A nanobody against a translation elongation factor-like protein

The target is a translation elongation factor-like protein from Candidatus Berkelbacteria, possibly just one domain of it. Its site combines strands and loops, offering aromatic and aliphatic side chains, exposed backbone and several polar groups.

Target sequence: MLDFMVYNNIEEIIKKGDKMVEGKNEGVFIGEITHFFPHVSAAVVKVESPIKIGDQIKIVAANGDQFEQEISSIQIDKKEIEEASVGDEIGLKVDQKVHQGMKVYKI

Starting nanobody (VHH): EVQLVESGGGLVQPGGSLRLSCAASGRTFSISEMAWFRQAPGQEREFVAGIALSIGFTLYADSVRGRFTNSRDNSKNTLYLQMNSLRAEDTAVYYCAAIPLIRSGGGTYRYADIYWGQGTLVTVSS

Predicted starting complex, target first:
């Protein structure tokens, strides 16, 4: 009864998948914050997915605290840039205080 | 310790320009950010412009953006503020500030207290 056993196994996989899907929808991972500069309100991020001015992002701490913002400024070496590519190390203007280890997602 | 010395203040007419300098000395290798603040009589000290030194990220207060420019001399520990199109409301004592980053043990970092210069007076008057 191979088809019968497969049917029961599929149903259990779907139930686990539903719970995992509900817990996974953070958006596209942009990178992890490695440093924060409090006077200029900038976070250092090495970009793992492309971003540009105007994108909506979510910043998430390990304890679950989070906030969303629009990207208003990205700089590399004193220059404002319109978009950042994978592998760029950028300064990202943040709307709230952040710390090393927080994760950034494009939403 | 870090010492900061501002210079370049003075009297200027509206529409004029000044360039302020902030020379840093002492244990400058730990400085993470430098910034300019200003304080008019009876007002709170307010942020004007800042730079994160390791990545070159700059920020300006809305009231000065487009008129003021931060810059640094690569061979010196000197922060400059070029102030153009000066207005009467720019009249203030301008302070240089520096924030060191220090290790607190166990491979972690914390910000030290802010170091302040003595201030330099800018007066914009017709």
């Amino acid at each position: 009864m191979l088809d019968f056993m497969v049917y029961n196994n599929i149903e259990e996989i779907i139930k686990k998948g539903d719970k995992m899907v509900e817990g996974k929808n953070e958006g596209v991972f942009i990178g992890e914050i490695t440093h924060f500069f409090p006077h200029v309100s900038a976070a250092v991020v090495k970009v793992e997915s492309p971003i540009k001015i105007g994108d909506q992002i979510k910043i998430v701490a390990a304890n679950g605290d989070q906030f969303e913002q629009e990207i208003s400024s990205i700089q590399i070496d004193k220059k404002e840039i319109e978009e950042a590519s994978v592998g760029d190390e950028i300064g990202l203007k943040v709307d709230q205080k952040v710390h090393q280890g927080m994760k950034v997602y494009k939403i | 310790e870090v010492q900061l010395v501002e210079s370049g203040g003075g009297l200027v007419q509206p529409g004029g320009s000044l360039r302020l300098s902030c020379a840093a000395s002492g244990r400058t290798f730990s400085i993470s950010e430098m910034a300019w603040f200003r304080q008019a009589p009876g007002q709170e000290r307010e942020f004007v412009a800042g730079i994160a030194l390791s990545i070159g990220f700059t920020l300006y207060a809305d009231s000065v953006r487009g008129r003021f420019t931060n810059s640094r001399d690569n061979s010196k520990n000197t922060l400059y503020l070029q102030m153009n199109s000066l207005r009467a409301e720019d009249t203030a004592v301008y302070y240089c500030a520096a924030i060191p980053l220090i290790r607190s043990g166990g491979g972690t970092y914390r910000y030290a207290d802010i170091y302040w210069g003595q201030g330099t007076l800018v007066t914009v008057s017709s």

All structures and binding effects here come from computation, and none is an experimental measurement. Numbering runs sequentially along each chain and follows no antibody scheme.

At the start, the binder's CDR1 meets the target's Phe37 to Val40 loop region through Glu33. CDR2 lies against Phe37, the stretch from Gln75 to Lys78 and neighbouring strands, while CDR3 reaches the target between His35 and His39. Each step makes one mutation in the current lead, the best design up to that point.

1. Is the Thr58Leu variant worse at binding than the starting design? Prediction: no, it is far better. This CDR2 position keeps its backbone hydrogen bond to the target's Gln75, and leucine adds packing against the target's Lys78, plausibly because lysine's long hydrocarbon stem suits a nonpolar neighbour. Elsewhere, the binder's Glu33 gains a hydrogen bond to target His39 but leaves Pro38, and the binder's framework Phe37 loses touch with His39. The variant becomes the current lead.

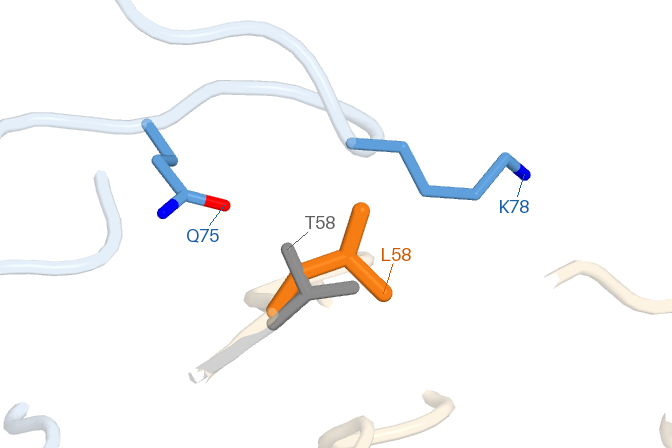
Thr58Leu beside the target's Gln75 and Lys78, with the old side chain in gray, the new one in orange and target residues in blue. Here and below, any dashes link polar atoms that lie close in one sampled model; the discussion ignores those that don't recur across predictions.

2. Is binding impaired by Tyr111Ala? Prediction: yes, it is impaired. In the current lead, this CDR3 tyrosine hydrogen-bonds to the target's His35 and the backbone of Phe36, and rests against Pro38. Alanine makes no lasting contact, and the binder's Glu33 also loses its new bond while Leu101 leaves His35. Fresh packing by the binder's Phe37, Phe47 and Tyr109 apparently cannot compensate, so tyrosine stays.

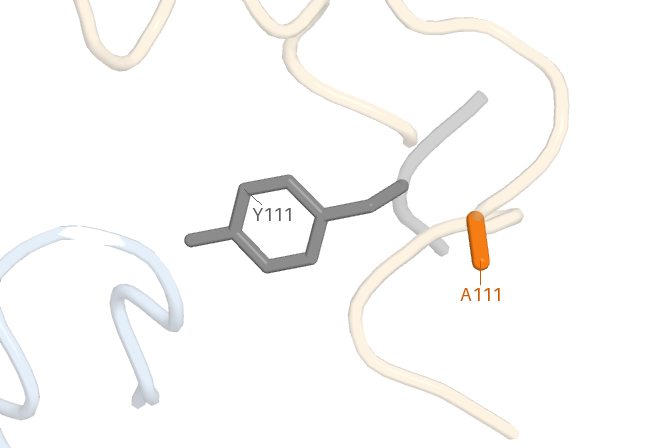
Tyr111Ala, with the old binder laid onto the new pose and no target residue near enough to draw.

3. How does Phe57Leu affect the thermodynamic favourability of binding? Prediction: it goes down sharply. The binder's Phe57, in CDR2, sits among the target's Val40, Ala42, Gln75, Gly91, Leu92 and Lys93. With leucine, the complex cannot be modelled reliably. Leucine is hydrophobic too, but probably cannot cover this surface as a broad, flat ring does.

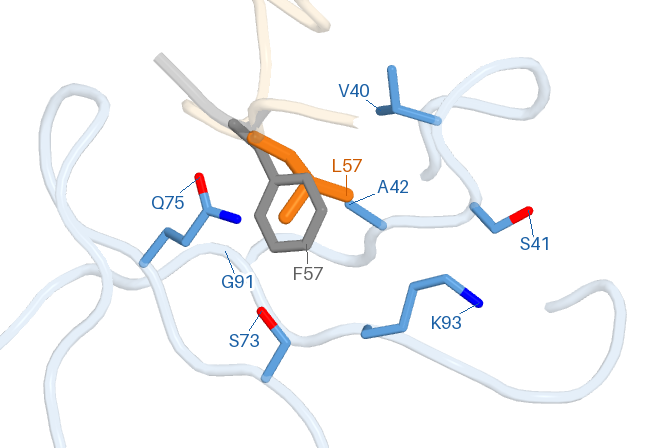
Phe57Leu laid onto the earlier pose, among target residues including Val40, Ala42, Gln75 and Lys93.

4. With Ala52Leu, would the binder hold onto the target more firmly? Prediction: no, far less firmly. This CDR2 alanine puts its methyl group against the target's Phe37. The leucine variant has no trustworthy placement, so its contacts are unknown, but a likely explanation is too little room for a larger side chain.

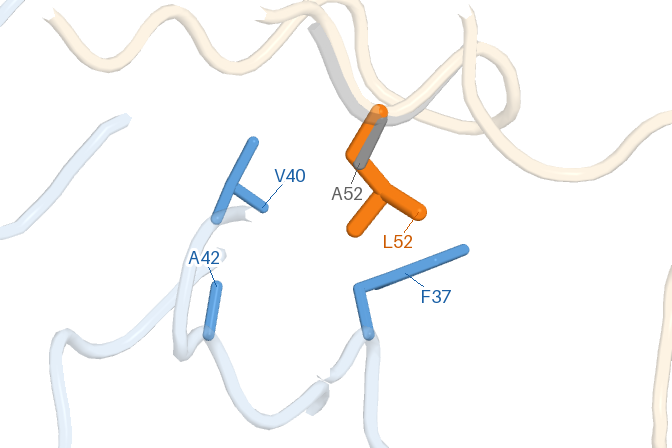
Ala52Leu laid onto the earlier pose, near the target's Phe37, Val40 and Ala42.

5. Does binding survive Leu101Arg intact? Prediction: no, it weakens. The CDR3 leucine lies against the target's His35; arginine keeps that contact and adds a hydrogen bond to it. However, the binder's Glu33 loses its bond to the target's His39 side chain. That loss, or the cost of drawing a charged group out of water, may outweigh the gain. Leucine stays.

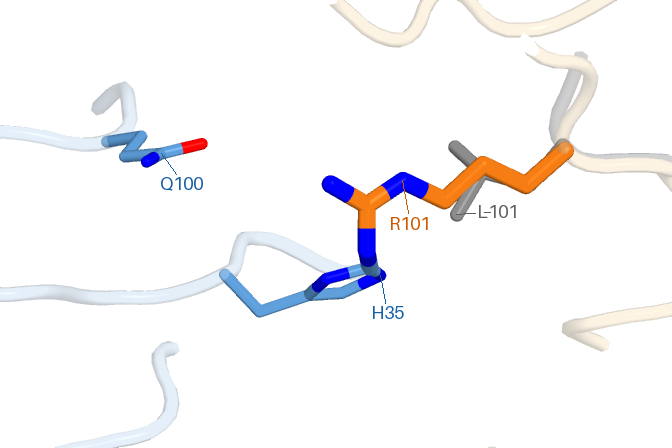
Leu101Arg near the target's His35 and Gln100, with the old binder laid onto the new pose.

6. Is the Ala52Arg variant worse at binding than the current lead? Prediction: yes, much worse. A long, charged side chain replaces the methyl group touching the target's Phe37, and no dependable binding geometry emerges. Since nonpolar leucine also fares badly here, size is the simplest shared explanation.

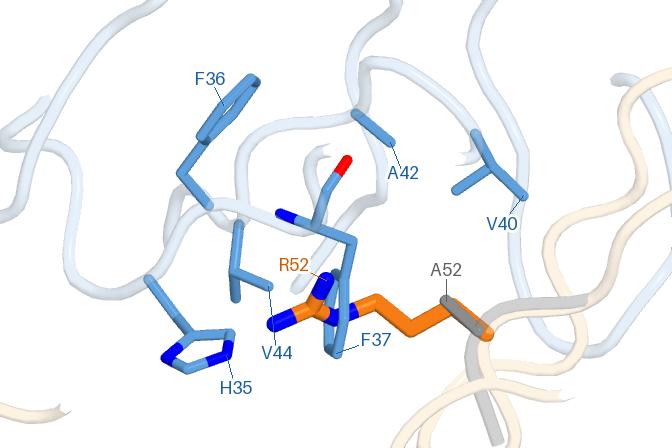
Ala52Arg laid onto the earlier pose, near target residues including Phe37, Val40 and Val44.

7. Is binding impaired by Ser32Asp? Prediction: not at all; it is enhanced. The CDR1 serine only grazes the target's His35 and Phe37. Aspartate packs against both and hydrogen-bonds to His35. A carboxylate is a good partner for histidine, and the slightly longer reach may also help. This variant becomes the current lead, retaining Thr58Leu.

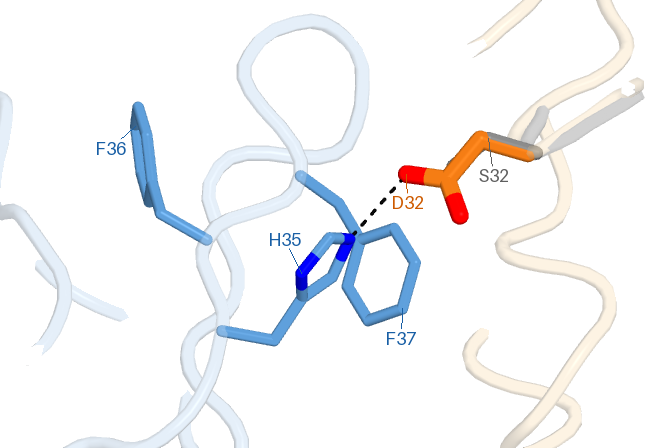
Ser32Asp beside the target's His35, Phe36 and Phe37.

8. What does Pro100Arg do to the thermodynamic favourability of binding? Prediction: it goes up. Neither proline nor arginine at this CDR3 position touches the target consistently, so the effect is presumably indirect, perhaps through freeing the backbone from proline's ring. The binder's Leu101 shifts from target His35 to Phe37 and Pro38, and its Phe57 regains contact with Leu92. The binder's Asp32 lets go of His35, so the bond from step 7 appears dispensable here. The mutation joins the other two in the current lead.

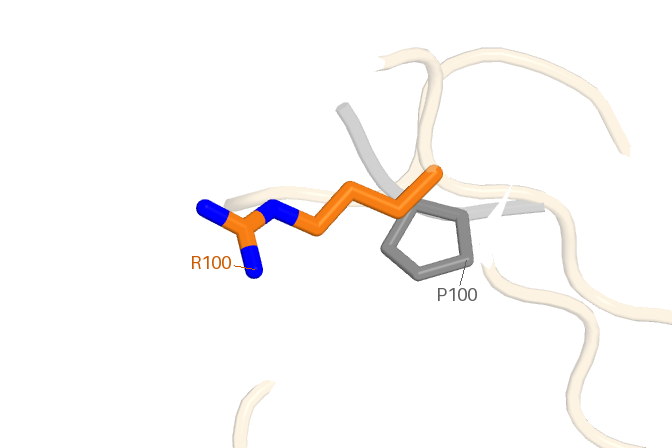
Pro100Arg, with the old binder laid onto the new pose and no target residue within drawing range.

9. Would Leu101Phe give the binder a firmer hold? Prediction: no, a much weaker one. The binder's Leu101 now nestles against the target's Phe37 and Pro38. An aromatic ring might seem a natural partner for both, yet the variant cannot be placed with confidence. The rigid ring may fit poorly where a branched aliphatic group is comfortable. Leucine is retained.

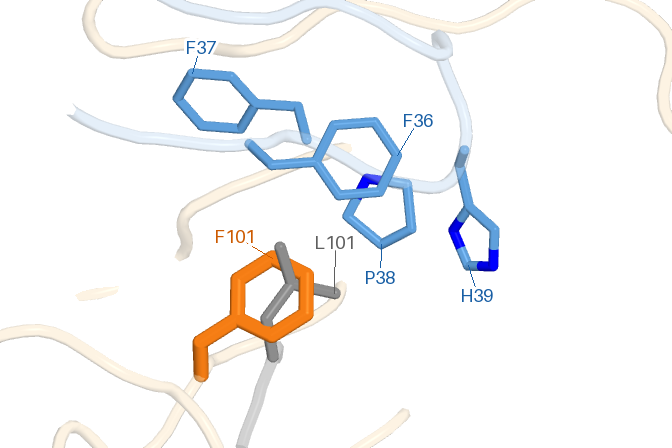
Leu101Phe beside the target's Phe36, Phe37, Pro38 and His39.

10. Does binding come through Phe57Met intact? Prediction: no, it weakens greatly. Methionine is nonpolar and flexible, but exchanging the ring that spans the target's Val40, Ala42 and Gly91 to Lys93 leaves the modelled complex uncertain. As with leucine, hydrophobicity alone seems insufficient.

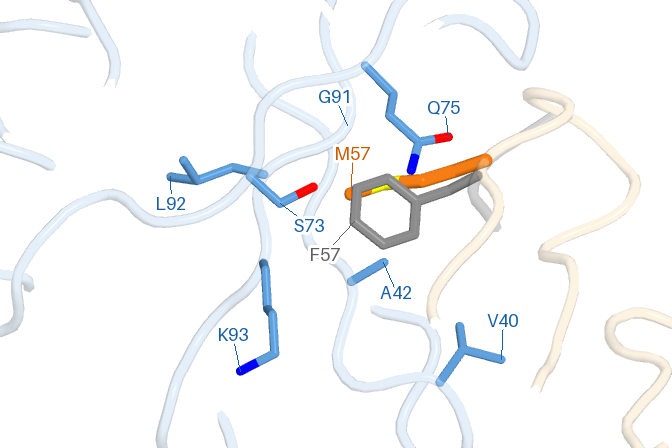
Phe57Met among target residues including Val40, Ala42, Gln75, Gly91 and Lys93.

11. Is the Leu58Ser variant a poorer binder than the current lead? Prediction: yes, it is poorer. Serine keeps the backbone bond to the target's Gln75 but gives up the packing on Lys78. The binder's Ile51 also leaves Lys78, Ile55 loses its backbone bond to target Asp77, and Asp32 leaves target Phe37; a new bond from the binder's Asn74 to Lys78 does not appear to make up the difference. Both serine and threonine trail leucine, suggesting that nonpolar reach is what counts.

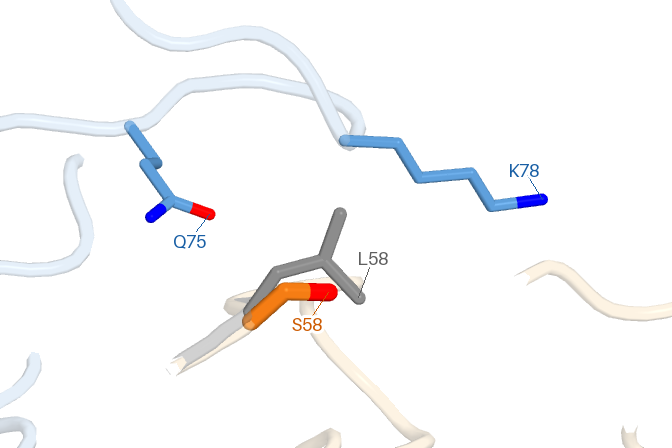
Leu58Ser beside the target's Gln75 and Lys78.

12. Is binding impaired by Leu59Ala? Prediction: no, it is about the same. This CDR2 leucine touches the target's Val40 and Lys93, whereas alanine reaches only Val40. Its contact with Lys93 therefore seems to contribute little. With no clear gain, the current lead keeps leucine.

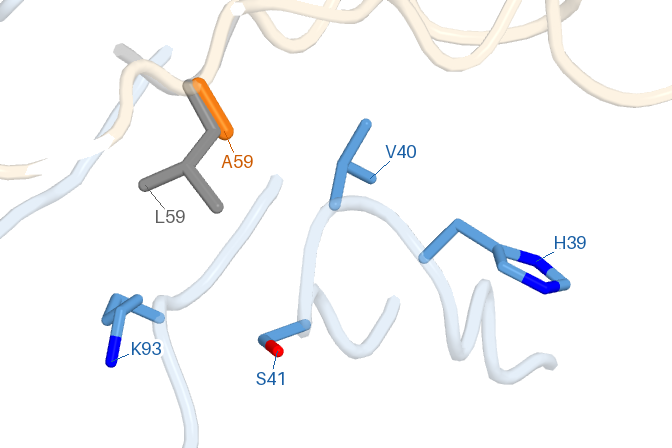
Leu59Ala near the target's His39, Val40, Ser41 and Lys93.

13. How is the favourability of binding affected by Phe57Leu, now that the lead carries Asp32 and Arg100? Prediction: it drops steeply. Removing the ring from its seat by the target's Val40, Ala42 and Gly91 again leaves no reliable complex. The gains in CDR1 and CDR3 do not seem to lessen the dependence on it.

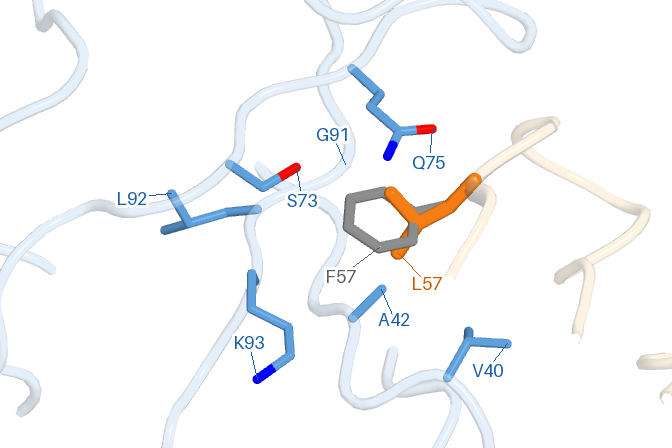
Phe57Leu laid onto the earlier pose, surrounded by target residues including Val40, Gln75, Leu92 and Lys93.

14. With Ala52Arg in this same lead, would the binder grip more firmly? Prediction: no, far less firmly. The binder's alanine still sits against the target's Phe37, and arginine again yields no credible arrangement. The space here appears to remain tight.

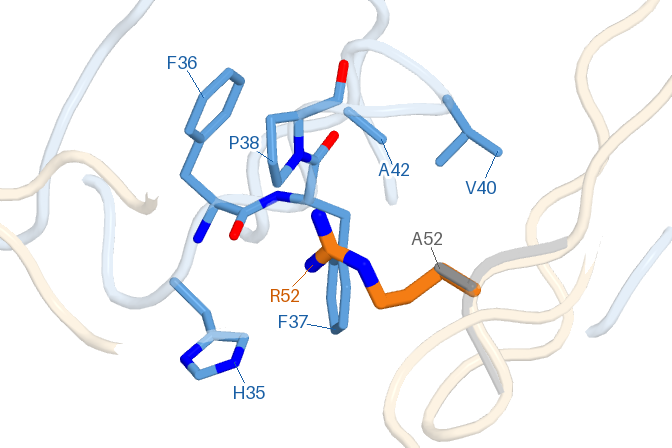
Ala52Arg laid onto the earlier pose, near target residues including His35, Phe37 and Val40.

15. Does binding survive Gly56Trp intact? Prediction: no, it is much weaker. This CDR2 glycine forms a backbone-to-backbone hydrogen bond with the target's Lys78. Tryptophan preserves it and adds packing on Asp77 and Lys78, but the binder's Ile55 loses its backbone bond to Asp77 and Ile51 parts from Lys78. The bulky ring may distort a turn that relies on glycine's freedom, so glycine stays.

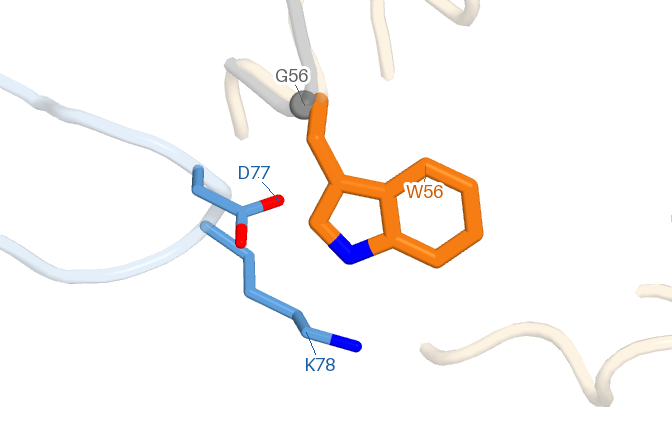
Gly56Trp beside the target's Asp77 and Lys78.

16. Is the Asp32Phe variant worse at binding than the current lead? Prediction: yes, by a wide margin. The binder's Asp32 now simply rests against the target's Phe37. Two phenylalanines could in principle stack, but the variant has no convincing placement. With serine workable and aspartate better, the position probably prefers something small and polar.

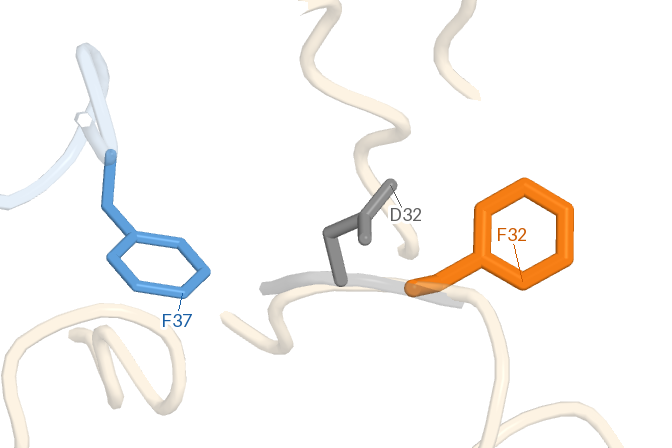
Asp32Phe laid onto the earlier pose, next to the target's Phe37.

17. Does Arg103Thr impair binding? Prediction: no, it is roughly preserved. In the current lead, this CDR3 arginine packs on the target's His35 and hydrogen-bonds to both His35 and the backbone of Phe36. Threonine keeps none of these contacts, so they do not explain the result; perhaps water satisfies these groups nearly as well. Arginine is kept.

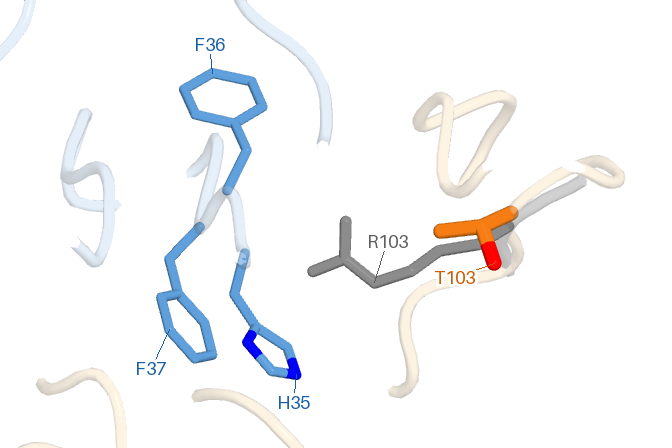
Arg103Thr near the target's His35, Phe36 and Phe37.

18. How does the thermodynamic favourability of binding respond to Phe57Ile? Prediction: it falls sharply. A compact, branched side chain replaces the ring lying across the target's Val40, Ala42, Gln75 and Gly91 to Lys93, and the binder's position becomes uncertain. Like leucine and methionine, isoleucine probably lacks the necessary area and shape.

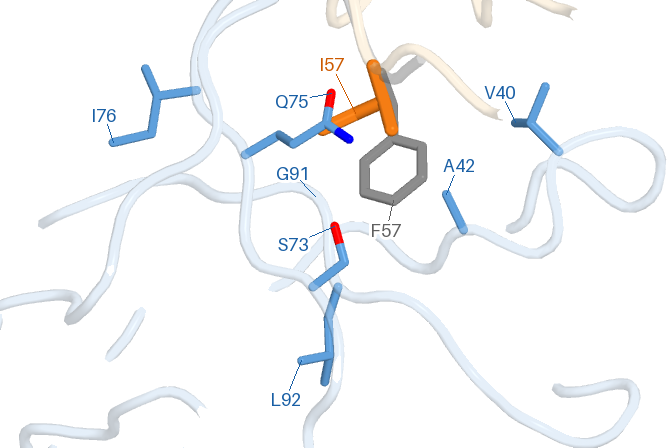
Phe57Ile laid onto the earlier pose, among target residues including Val40, Ala42, Gln75 and Leu92.

The best design overall is the lead from step 8, Ser32Asp + Thr58Leu + Pro100Arg. It is predicted to bind far better than the starting nanobody, and its interface is modelled with confidence.

Final sequence: EVQLVESGGGLVQPGGSLRLSCAASGRTFSIDEMAWFRQAPGQEREFVAGIALSIGFLLYADSVRGRFTNSRDNSKNTLYLQMNSLRAEDTAVYYCAAIRLIRSGGGTYRYADIYWGQGTLVTVSS

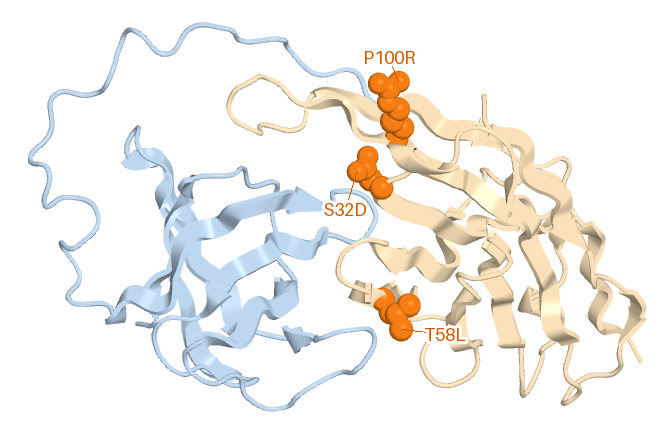
The whole final complex, with the target in pale blue, the binder in pale orange and the side chains that differ from the start as orange spheres.

What does this target want from a binder? The predictions favour a closely fitted CDR2: phenylalanine at 57 on the patch around the target's Val40, Ala42 and Gly91, tiny alanine at 52 against the target's Phe37, and leucine at 58 along the target's Lys78. Glycine at 56 is favoured within a stretch where binder residues 55, 56 and 58 use their backbones to hydrogen-bond with the target's Asp77, Lys78 and Gln75.

Around the target's Phe37, Pro38 and His39, the predictions favour a small polar residue, preferably aspartate, at binder position 32 and leucine at 101. Glu33 bonds to the target's His39 and Val40, though it is never itself mutated. Arginine is preferred to proline at 100, apparently indirectly. Tyrosine beats alanine at 111 in an early lead, although it is not among the final contacts, and positions 59 and 103 tolerate the smaller residues tried.

The changes to avoid are non-aromatic replacements at binder position 57, bulk at 32, 52 or 56, small polar residues at 58, and arginine or phenylalanine at 101. An added contact is no guarantee of better predicted binding, especially when neighbouring hydrogen bonds are lost along the way.